Client: How does a minibinder grip a surface where greasy side chains sit among polar and charged ones? Covering the first kind pays, but burying the others without partners has a cost. My target is a STAS/SEC14 domain-containing protein from Pontibacter.

Target sequence: MKHELKNAFGQTYLTIDVIKDKRWIQITWKGYLSEAIIKEGAMAVTQAVSTSELNCILNDMQLVLGPIRSSEWAAVEWAPQVAEAGLKYMALVNTPGAIAETDIATFHTRQEYFQTKVLTSLDAGKEWLRQHCPQKLTKPDLLIR

Starting binder, 63 residues: QPGRMTATSRRLFRLMSSLSVRRFSLDFLRDFFEERGNSAALADLAELEEEVEEEERRRRLAA

Structure prediction before any mutation:
């Protein structure tokens, strides 16, 4: 189930993909992100966590073009809110050398409400989440070989 | 029917400051609850949609 948030120019800046038969919510940020637009997107992500009852996020920031000026706000104000909604693990996927790299590292270092790891590919992020994010099992419908 | 909208989901919705994000959240929640056949949550969502529609109308009249 994939949904897109668009900026005032109609460009998608955040995609939220709830992969309920897997182990996490995948979010993808894209382009230049103002502090205001990040705060709006972050609230939508918190609602997705609360509604889906999934505990893990694959946070893909490889398509972010500029700085992320809201990293301290995210670590101090947003992180406790999304943790309360049920978040326990977030893979932070970035591009080494990108302008946002330092801002992502700040979020990773500063927030103390759930576990994060900085990774440089989606595959690495998925592998880390597989180690930490149990698949939700639908009892009596389980098939065991 | 299981699972009405939780108090947490309603609170998060009301904390959203932007009408555009509220409209997005309505569409997201509707698709989520429809996919799962959750009629009780869809009924709860309809109440929130009326609030958004009223605010959207109010902004048009003030323009």
């Amino acid at each position: 189930m994939k949904h897109e948030l668009k900026n005032a120019f109609g460009q998608t800046y955040l995609t939220i993909d709830v992969i309920k038969d897997k182990r996490w919510i995948q979010i993808t940020w894209k382009g230049y992100l103002s502090e205001a637009i990040i705060k709006e997107g972050a609230m939508a992500v918190t609602q997705a966590v609360s509604t889906s009852e999934l505990n893990c996020i694959l946070n893909d920031m490889q398509l972010v073009l500029g700085p992320i000026r809201s990293s301290e706000w995210a670590a101090v104000e947003w992180a406790p809110q999304v943790a309360e909604a049920g978040l326990k693990y977030m893979a932070l996927v970035n591009t080494p050398g990108a302008i946002a790299e330092t801002d992502i590292a700040t979020f990773h270092t500063r927030q103390e409400y759930f576990q994060t790891k900085v990774l440089t590919s989606l595959d690495a992020g998925k592998e880390w989440l597989r180690q930490h994010c149990p698949q939700k099992l639908t009892k009596p419908d389980l098939l065991i070989r | 029917q299981p699972g009405r909208m939780t108090a947490t989901s309603r609170r998060l919705f009301r904390l959203m400051s932007s009408l555009s994000v509220r409209r997005f959240s309505l569409d997201f929640l509707r698709d989520f609850f429809e996919e799962r056949g959750n009629s009780a949550a869809l009924a709860d969502l309809a109440e929130l949609e009326e609030e958004v529609e009223e605010e959207e109308r109010r902004r048009r009249l003030a323009a």

Consultant: Every structure here is computed rather than measured, and each outcome comes from comparing predicted interfaces. Each binder mutant is judged against the reference, the best design so far.

Client: What does Val21Tyr do, in the binder's second helix?

Consultant: The starting binder has no reliable placement, so Val21 has no assignable contacts. The edit is predicted to be damaging. The mutant's placement is also uncertain, which leaves the cause unknown.

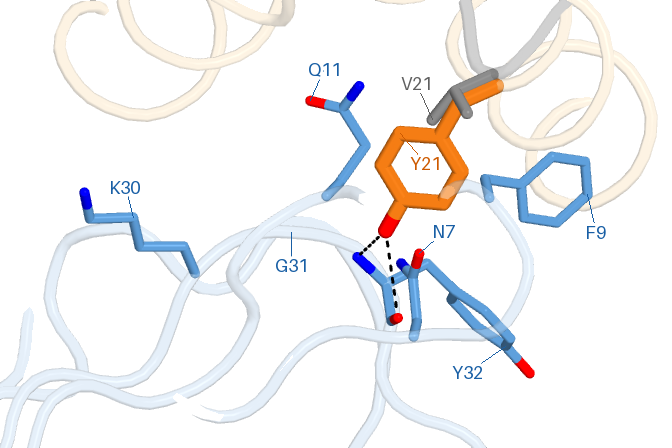
Val21Tyr, with the old binder overlaid on the new pose, shows the old side chain in gray, the new in orange and target residues including Phe9 and Tyr32 in blue. The close-ups each come from a single predicted structure, whose polar contacts are dashed; a bond that most other predictions lack is treated as absent in the text.

Client: And Ser18Asn, in the binder's loop?

Consultant: Ser18 likewise has no dependable partners. Asparagine is predicted to be damaging, again without a trustworthy pose to explain why.

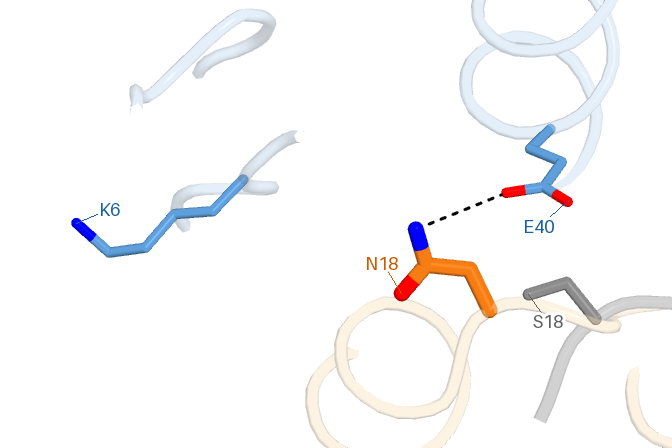
Ser18Asn with target Lys6 and Glu40.

Client: What about reversing a charge in the second helix, with Arg36Glu?

Consultant: Arg36's contacts are equally uncertain. This edit is predicted to be advantageous, and the mutant becomes the reference. The binder now has a defined pose, though Glu36 makes no lasting contact. Removing a positive charge near target lysines may help.

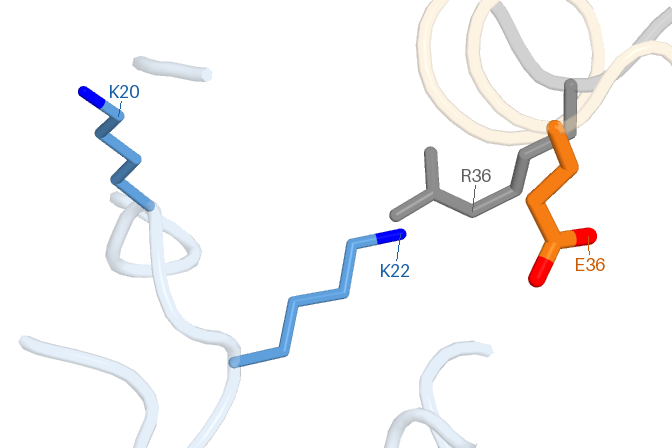
Arg36Glu with target Lys20 and Lys22.

Client: How does Leu19Val fare, early in that helix?

Consultant: Leu19 has no consistent contact with the target. Valine is predicted to be strongly advantageous and is kept. It has no regular partner either, but binder Ser9 gains a hydrogen bond to target Ser50, while binder Phe24 leaves target Glu4. The effect is probably indirect, through how the helices sit.

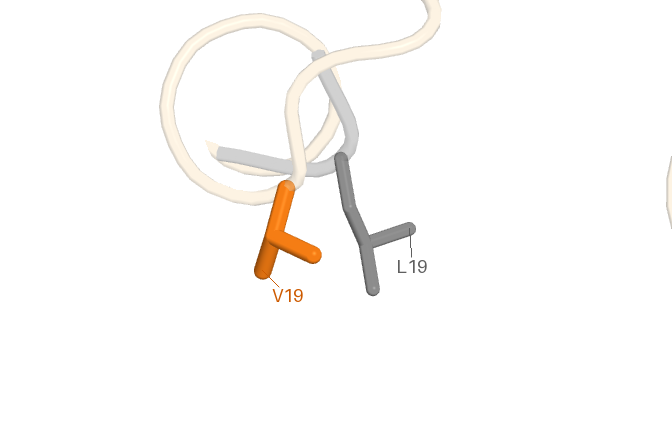
Leu19Val, with no target residue near enough to draw.

Client: What happens with Ser9Asp, in the first helix?

Consultant: Ser9 hydrogen-bonds to target Gln47, Ser50 and Thr51, with a backbone bond to Gln47 too. Aspartate is predicted to be severely damaging. The binder loses its reliable placement, plausibly because a larger, charged group cannot replace a hydroxyl in that neutral network.

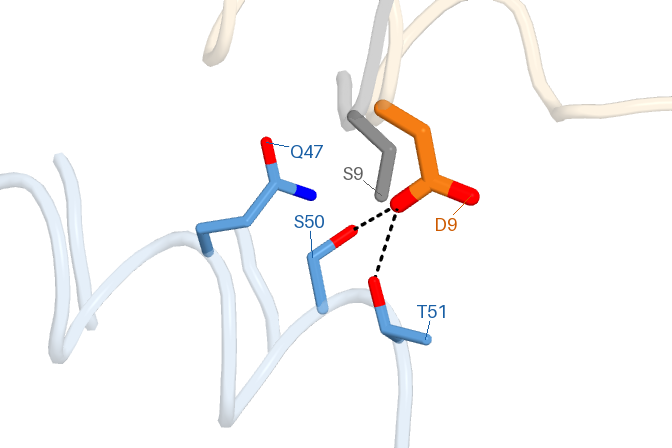
Ser9Asp with target Gln47, Ser50 and Thr51.

Client: And Leu29Met, in the second helix?

Consultant: Leu29 rests against target Gln47 and Thr51. Methionine is predicted to be advantageous and joins the reference. It keeps both partners, while binder Phe24 regains target Glu4 and binder Ser25 loses its hydrogen bond to target Gln47. An unbranched, flexible chain may fit this spot more easily.

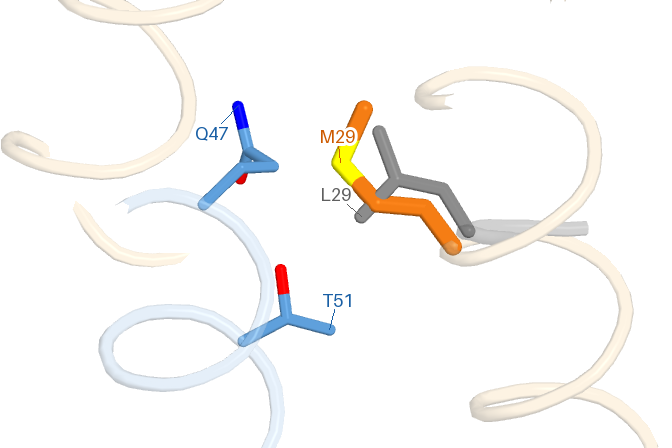
Leu29Met with target Gln47 and Thr51.

Client: What if the loop becomes more polar, with Met16Gln?

Consultant: Met16 lies against target Met43 and Gln47. The swap is predicted to be tolerated, with little change, so the reference keeps methionine. Glutamine still touches Met43 and hydrogen-bonds to Gln47. That target residue gains contact with binder Ser25 but loses a hydrogen bond from binder Ser9 and packing from binder Leu12, so the changes may cancel.

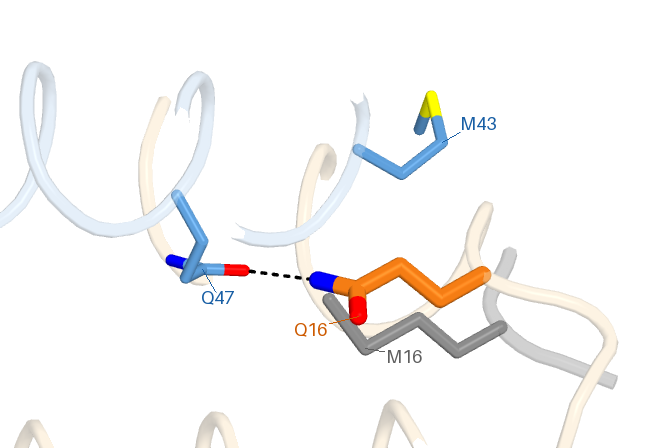
Met16Gln with target Met43 and Gln47.

Client: What about Ser25Val, in the second helix?

Consultant: Ser25 only grazes target Gln47. Valine is predicted to be damaging, although it packs against target Ala44 and Gln47. Added contact need not help: a branched, nonpolar group may crowd the glutamine or suit the helix less well.

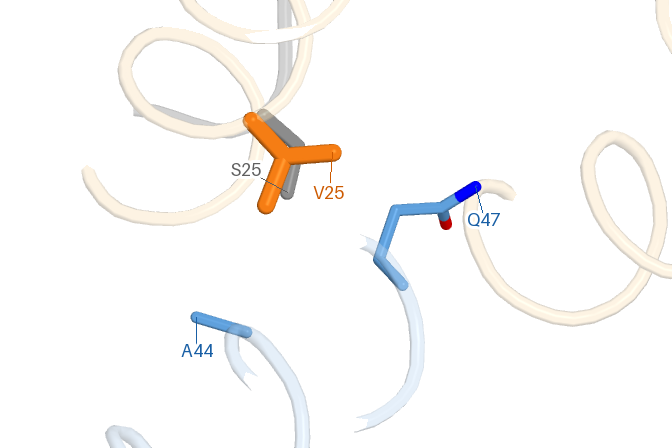
Ser25Val with target Ala44 and Gln47.

Client: And next door, Phe24Trp?

Consultant: Phe24 nestles among target His3, Glu4, Leu5, Ile16 and Ala44. Tryptophan is predicted to be tolerated, about level with the reference, and is not adopted. It keeps four of those packing partners and hydrogen-bonds to the backbone of Glu4, while binder Ser9 loses a bond to target Gln47. Another aromatic ring apparently covers the same patch.

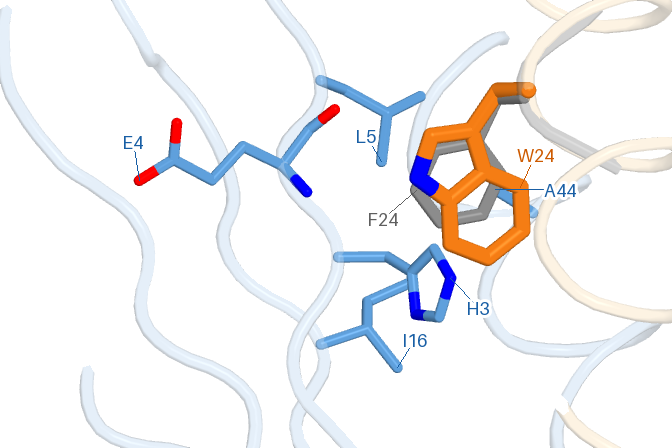
Phe24Trp with target His3, Glu4, Leu5, Ile16 and Ala44.

Client: How about Phe24Ile?

Consultant: The ring being replaced spans those same five target residues. This mutant's edit is predicted to be highly damaging. Isoleucine reaches only Leu5, probably being too short to bridge the patch. A new salt bridge from binder Arg11 to target Glu84, and contact between binder Ser25 and target Gln47, do not compensate.

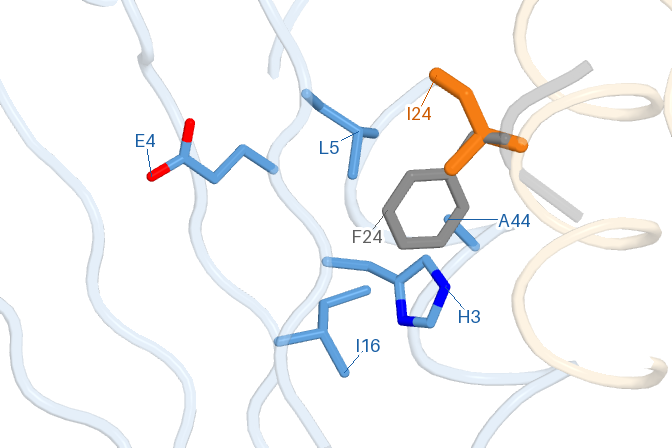
Phe24Ile with target His3, Glu4, Leu5, Ile16 and Ala44.

Client: What does Phe13Ala do, in the first helix?

Consultant: Phe13 just brushes target Gln47. Removing the ring is predicted to be damaging. Alanine keeps that faint contact, and binder Ser9 and Ser25 even gain interactions, so the contacts do not explain it. Perhaps the ring supports the binder's own fold.

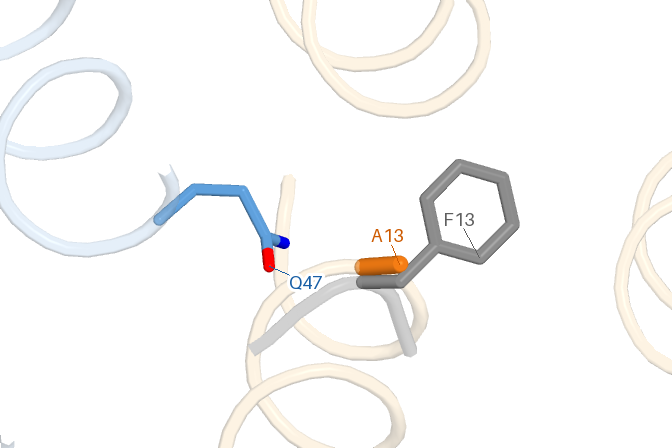
Phe13Ala with target Gln47.

Client: And Phe28Thr, in the second helix?

Consultant: Phe28 sits against target Met1, His3, Val18, Ala48 and Thr51. Threonine is predicted to be severely damaging. No dependable pose remains, suggesting that a small polar group cannot fill this space between the target's strands and helix.

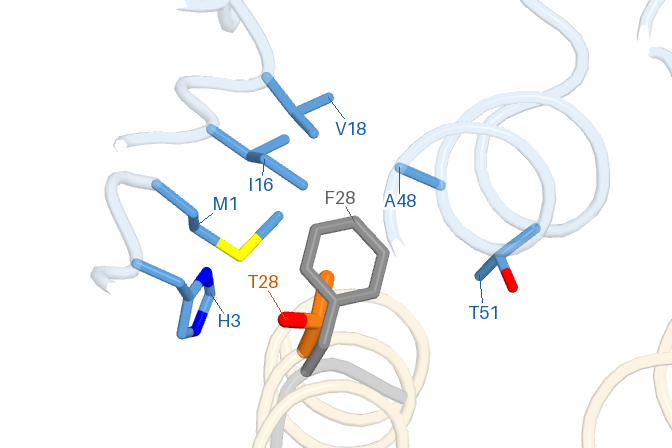
Phe28Thr with target Met1, His3, Ile16, Val18, Ala48 and Thr51.

Client: Returning to position 24, what about Phe24Leu?

Consultant: Phenylalanine touches target His3, Glu4 and Leu5, plus Ile16 and Ala44. Leucine is predicted to be strongly damaging. It holds the first three but misses the other two, so greasiness without a ring's reach seems insufficient.

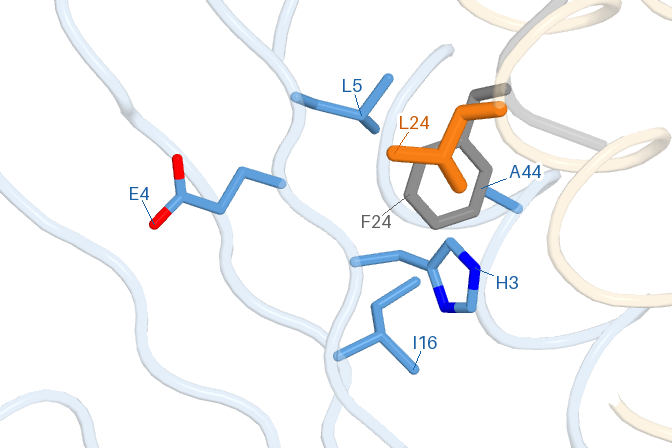
Phe24Leu with target His3, Glu4, Leu5, Ile16 and Ala44.

Client: Further along that helix, how does Phe32Arg fare?

Consultant: Phe32 covers target Met1, Thr51 and Ser52. Arginine there is predicted to be highly damaging. It touches target Thr51 and Lys22, bringing two positive charges together, and binder Phe28 loses target Met1. Repulsion and lost packing probably both contribute.

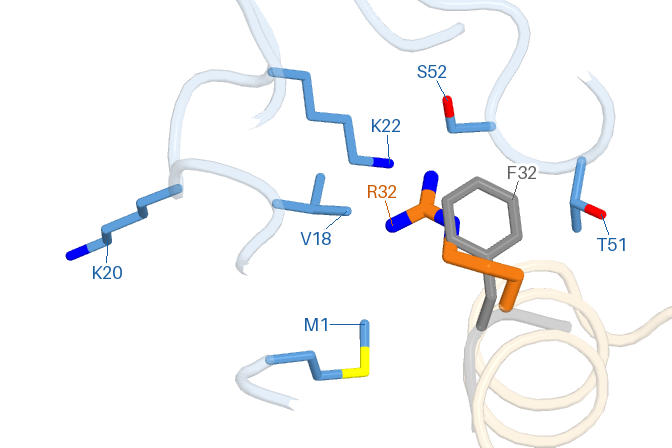
Phe32Arg with target residues including Met1, Lys22, Thr51 and Ser52.

Client: And its neighbor, Phe33Tyr?

Consultant: Phe33 leans on target Thr51. Adding the hydroxyl is predicted to be advantageous, making this mutant the reference. Tyrosine keeps that contact, and binder Glu36 gains a salt bridge with target Lys22. The hydroxyl shows no bond to the target, so a small repositioning may be responsible.

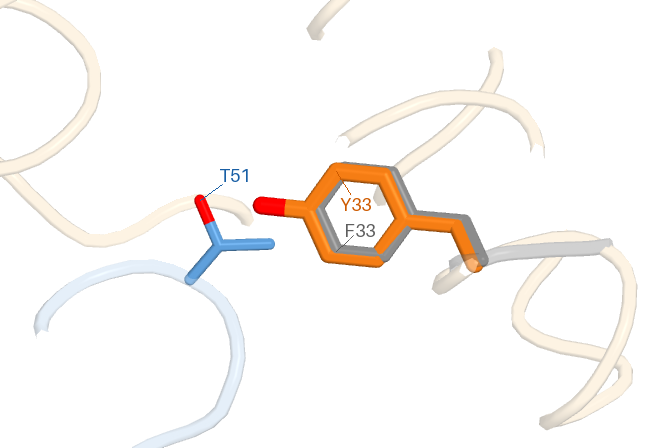
Phe33Tyr with target Thr51.

Client: What does Phe24Asn do?

Consultant: Phe24 still spans its five target partners. Asparagine is predicted to be severely damaging. Only target Leu5 stays in contact, likely because a short amide offers neither reach nor a broad nonpolar face.

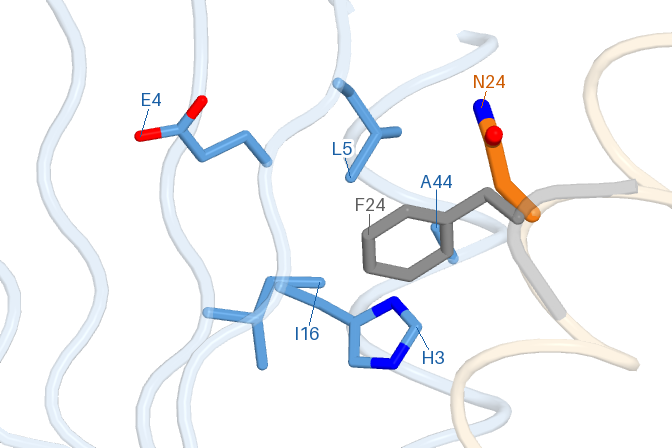
Phe24Asn with target His3, Glu4, Leu5, Ile16 and Ala44.

Client: In the loop, what about Ser18Pro?

Consultant: Ser18 now touches target Glu40. The edit is predicted to be damaging. Proline keeps that contact, but binder Ser9 loses its backbone hydrogen bond to target Ser50, and binder Glu36 its salt bridge to target Lys22. A stiffer loop may shift both helices.

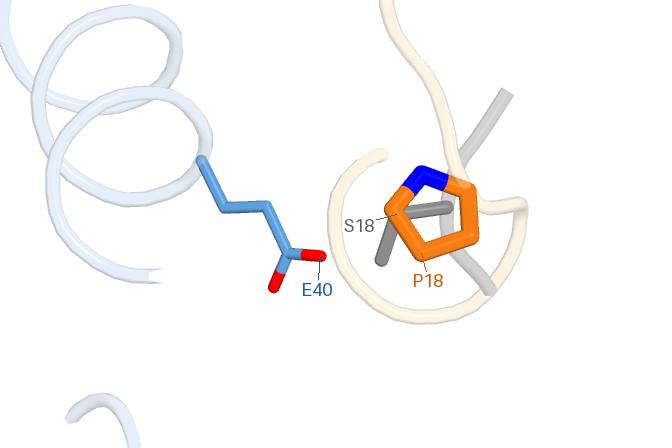
Ser18Pro with target Glu40.

Client: And Leu15Ala, in the first helix?

Consultant: Leu15 has no persistent target partner. Alanine is predicted to be tolerated, making no clear difference, and the reference stands. It has no partner either, so this side chain appears dispensable for the interface.

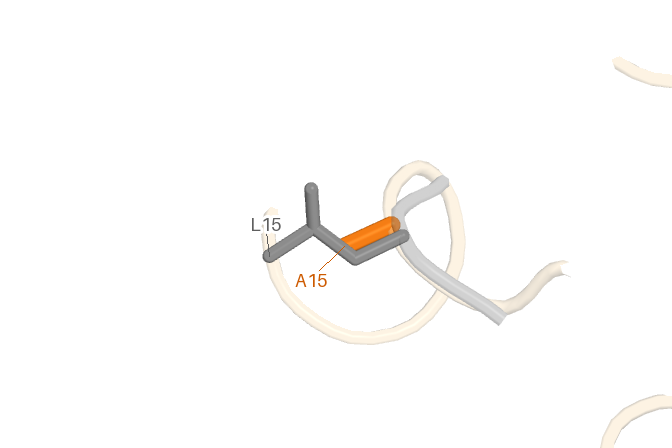
Leu15Ala, with no target residue near enough to draw.

Client: What happens with Thr8Lys, in the same helix?

Consultant: Thr8 makes only glancing contact with target Ser50. Lysine is predicted to be strongly damaging, despite a new hydrogen bond to the backbone of target Glu84. The contacts leave this unexplained, though confining a long, charged chain could be costly.

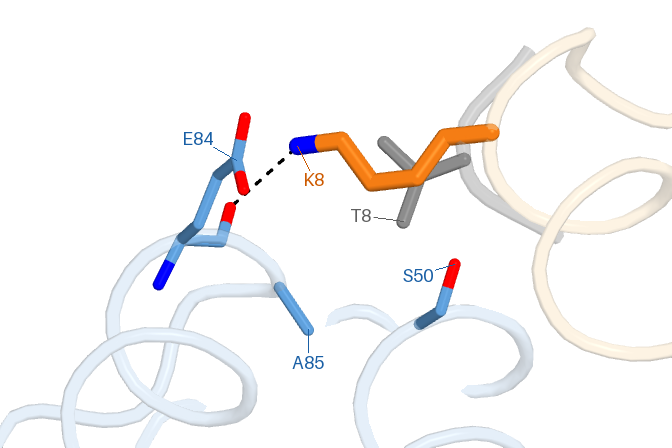
Thr8Lys with target Ser50, Glu84 and Ala85.

Client: Which design comes out best overall?

Consultant: The one carrying Leu19Val, Leu29Met, Phe33Tyr and Arg36Glu. Together they are predicted to be strongly advantageous over the start, and the interface is modelled with confidence.

Final sequence: QPGRMTATSRRLFRLMSSVSVRRFSLDFMRDFYEEEGNSAALADLAELEEEVEEEERRRRLAA

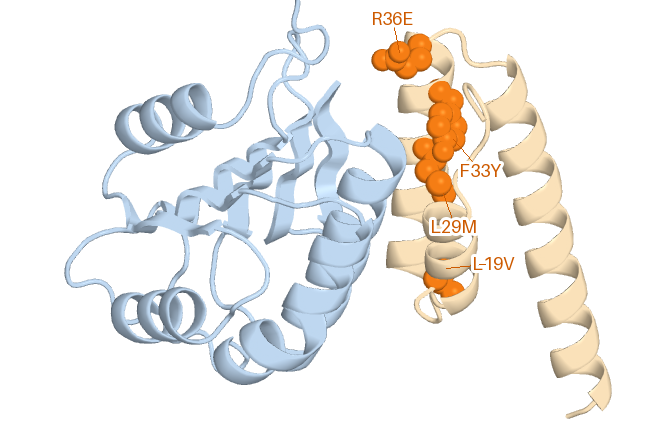
The whole final complex, with the target in pale blue, the binder in pale orange and side chains that differ from the start as orange spheres.

Client: So what does this target want from a binder?

Consultant: The predictions favor an aromatic face on the binder's second helix: phenylalanine or tryptophan at 24, reaching target Ile16 and Ala44, and phenylalanines at 28 and 32 around target Met1 and Thr51. Beside these, they favor binder Met29 and Tyr33 against target Thr51, and binder Glu36 opposite target Lys22.

On the polar side, they favor a small, neutral serine at binder position 9, bonding to target Gln47 and Ser50. Binder position 16 accepts methionine or glutamine, while binder Val19 and Phe13 seem to help indirectly.

In the binder, the predictions argue against nonaromatic replacements at 24, shrinking 13 or 28, positive charge at 8 or 32, aspartate at 9, valine at 25 and proline at 18.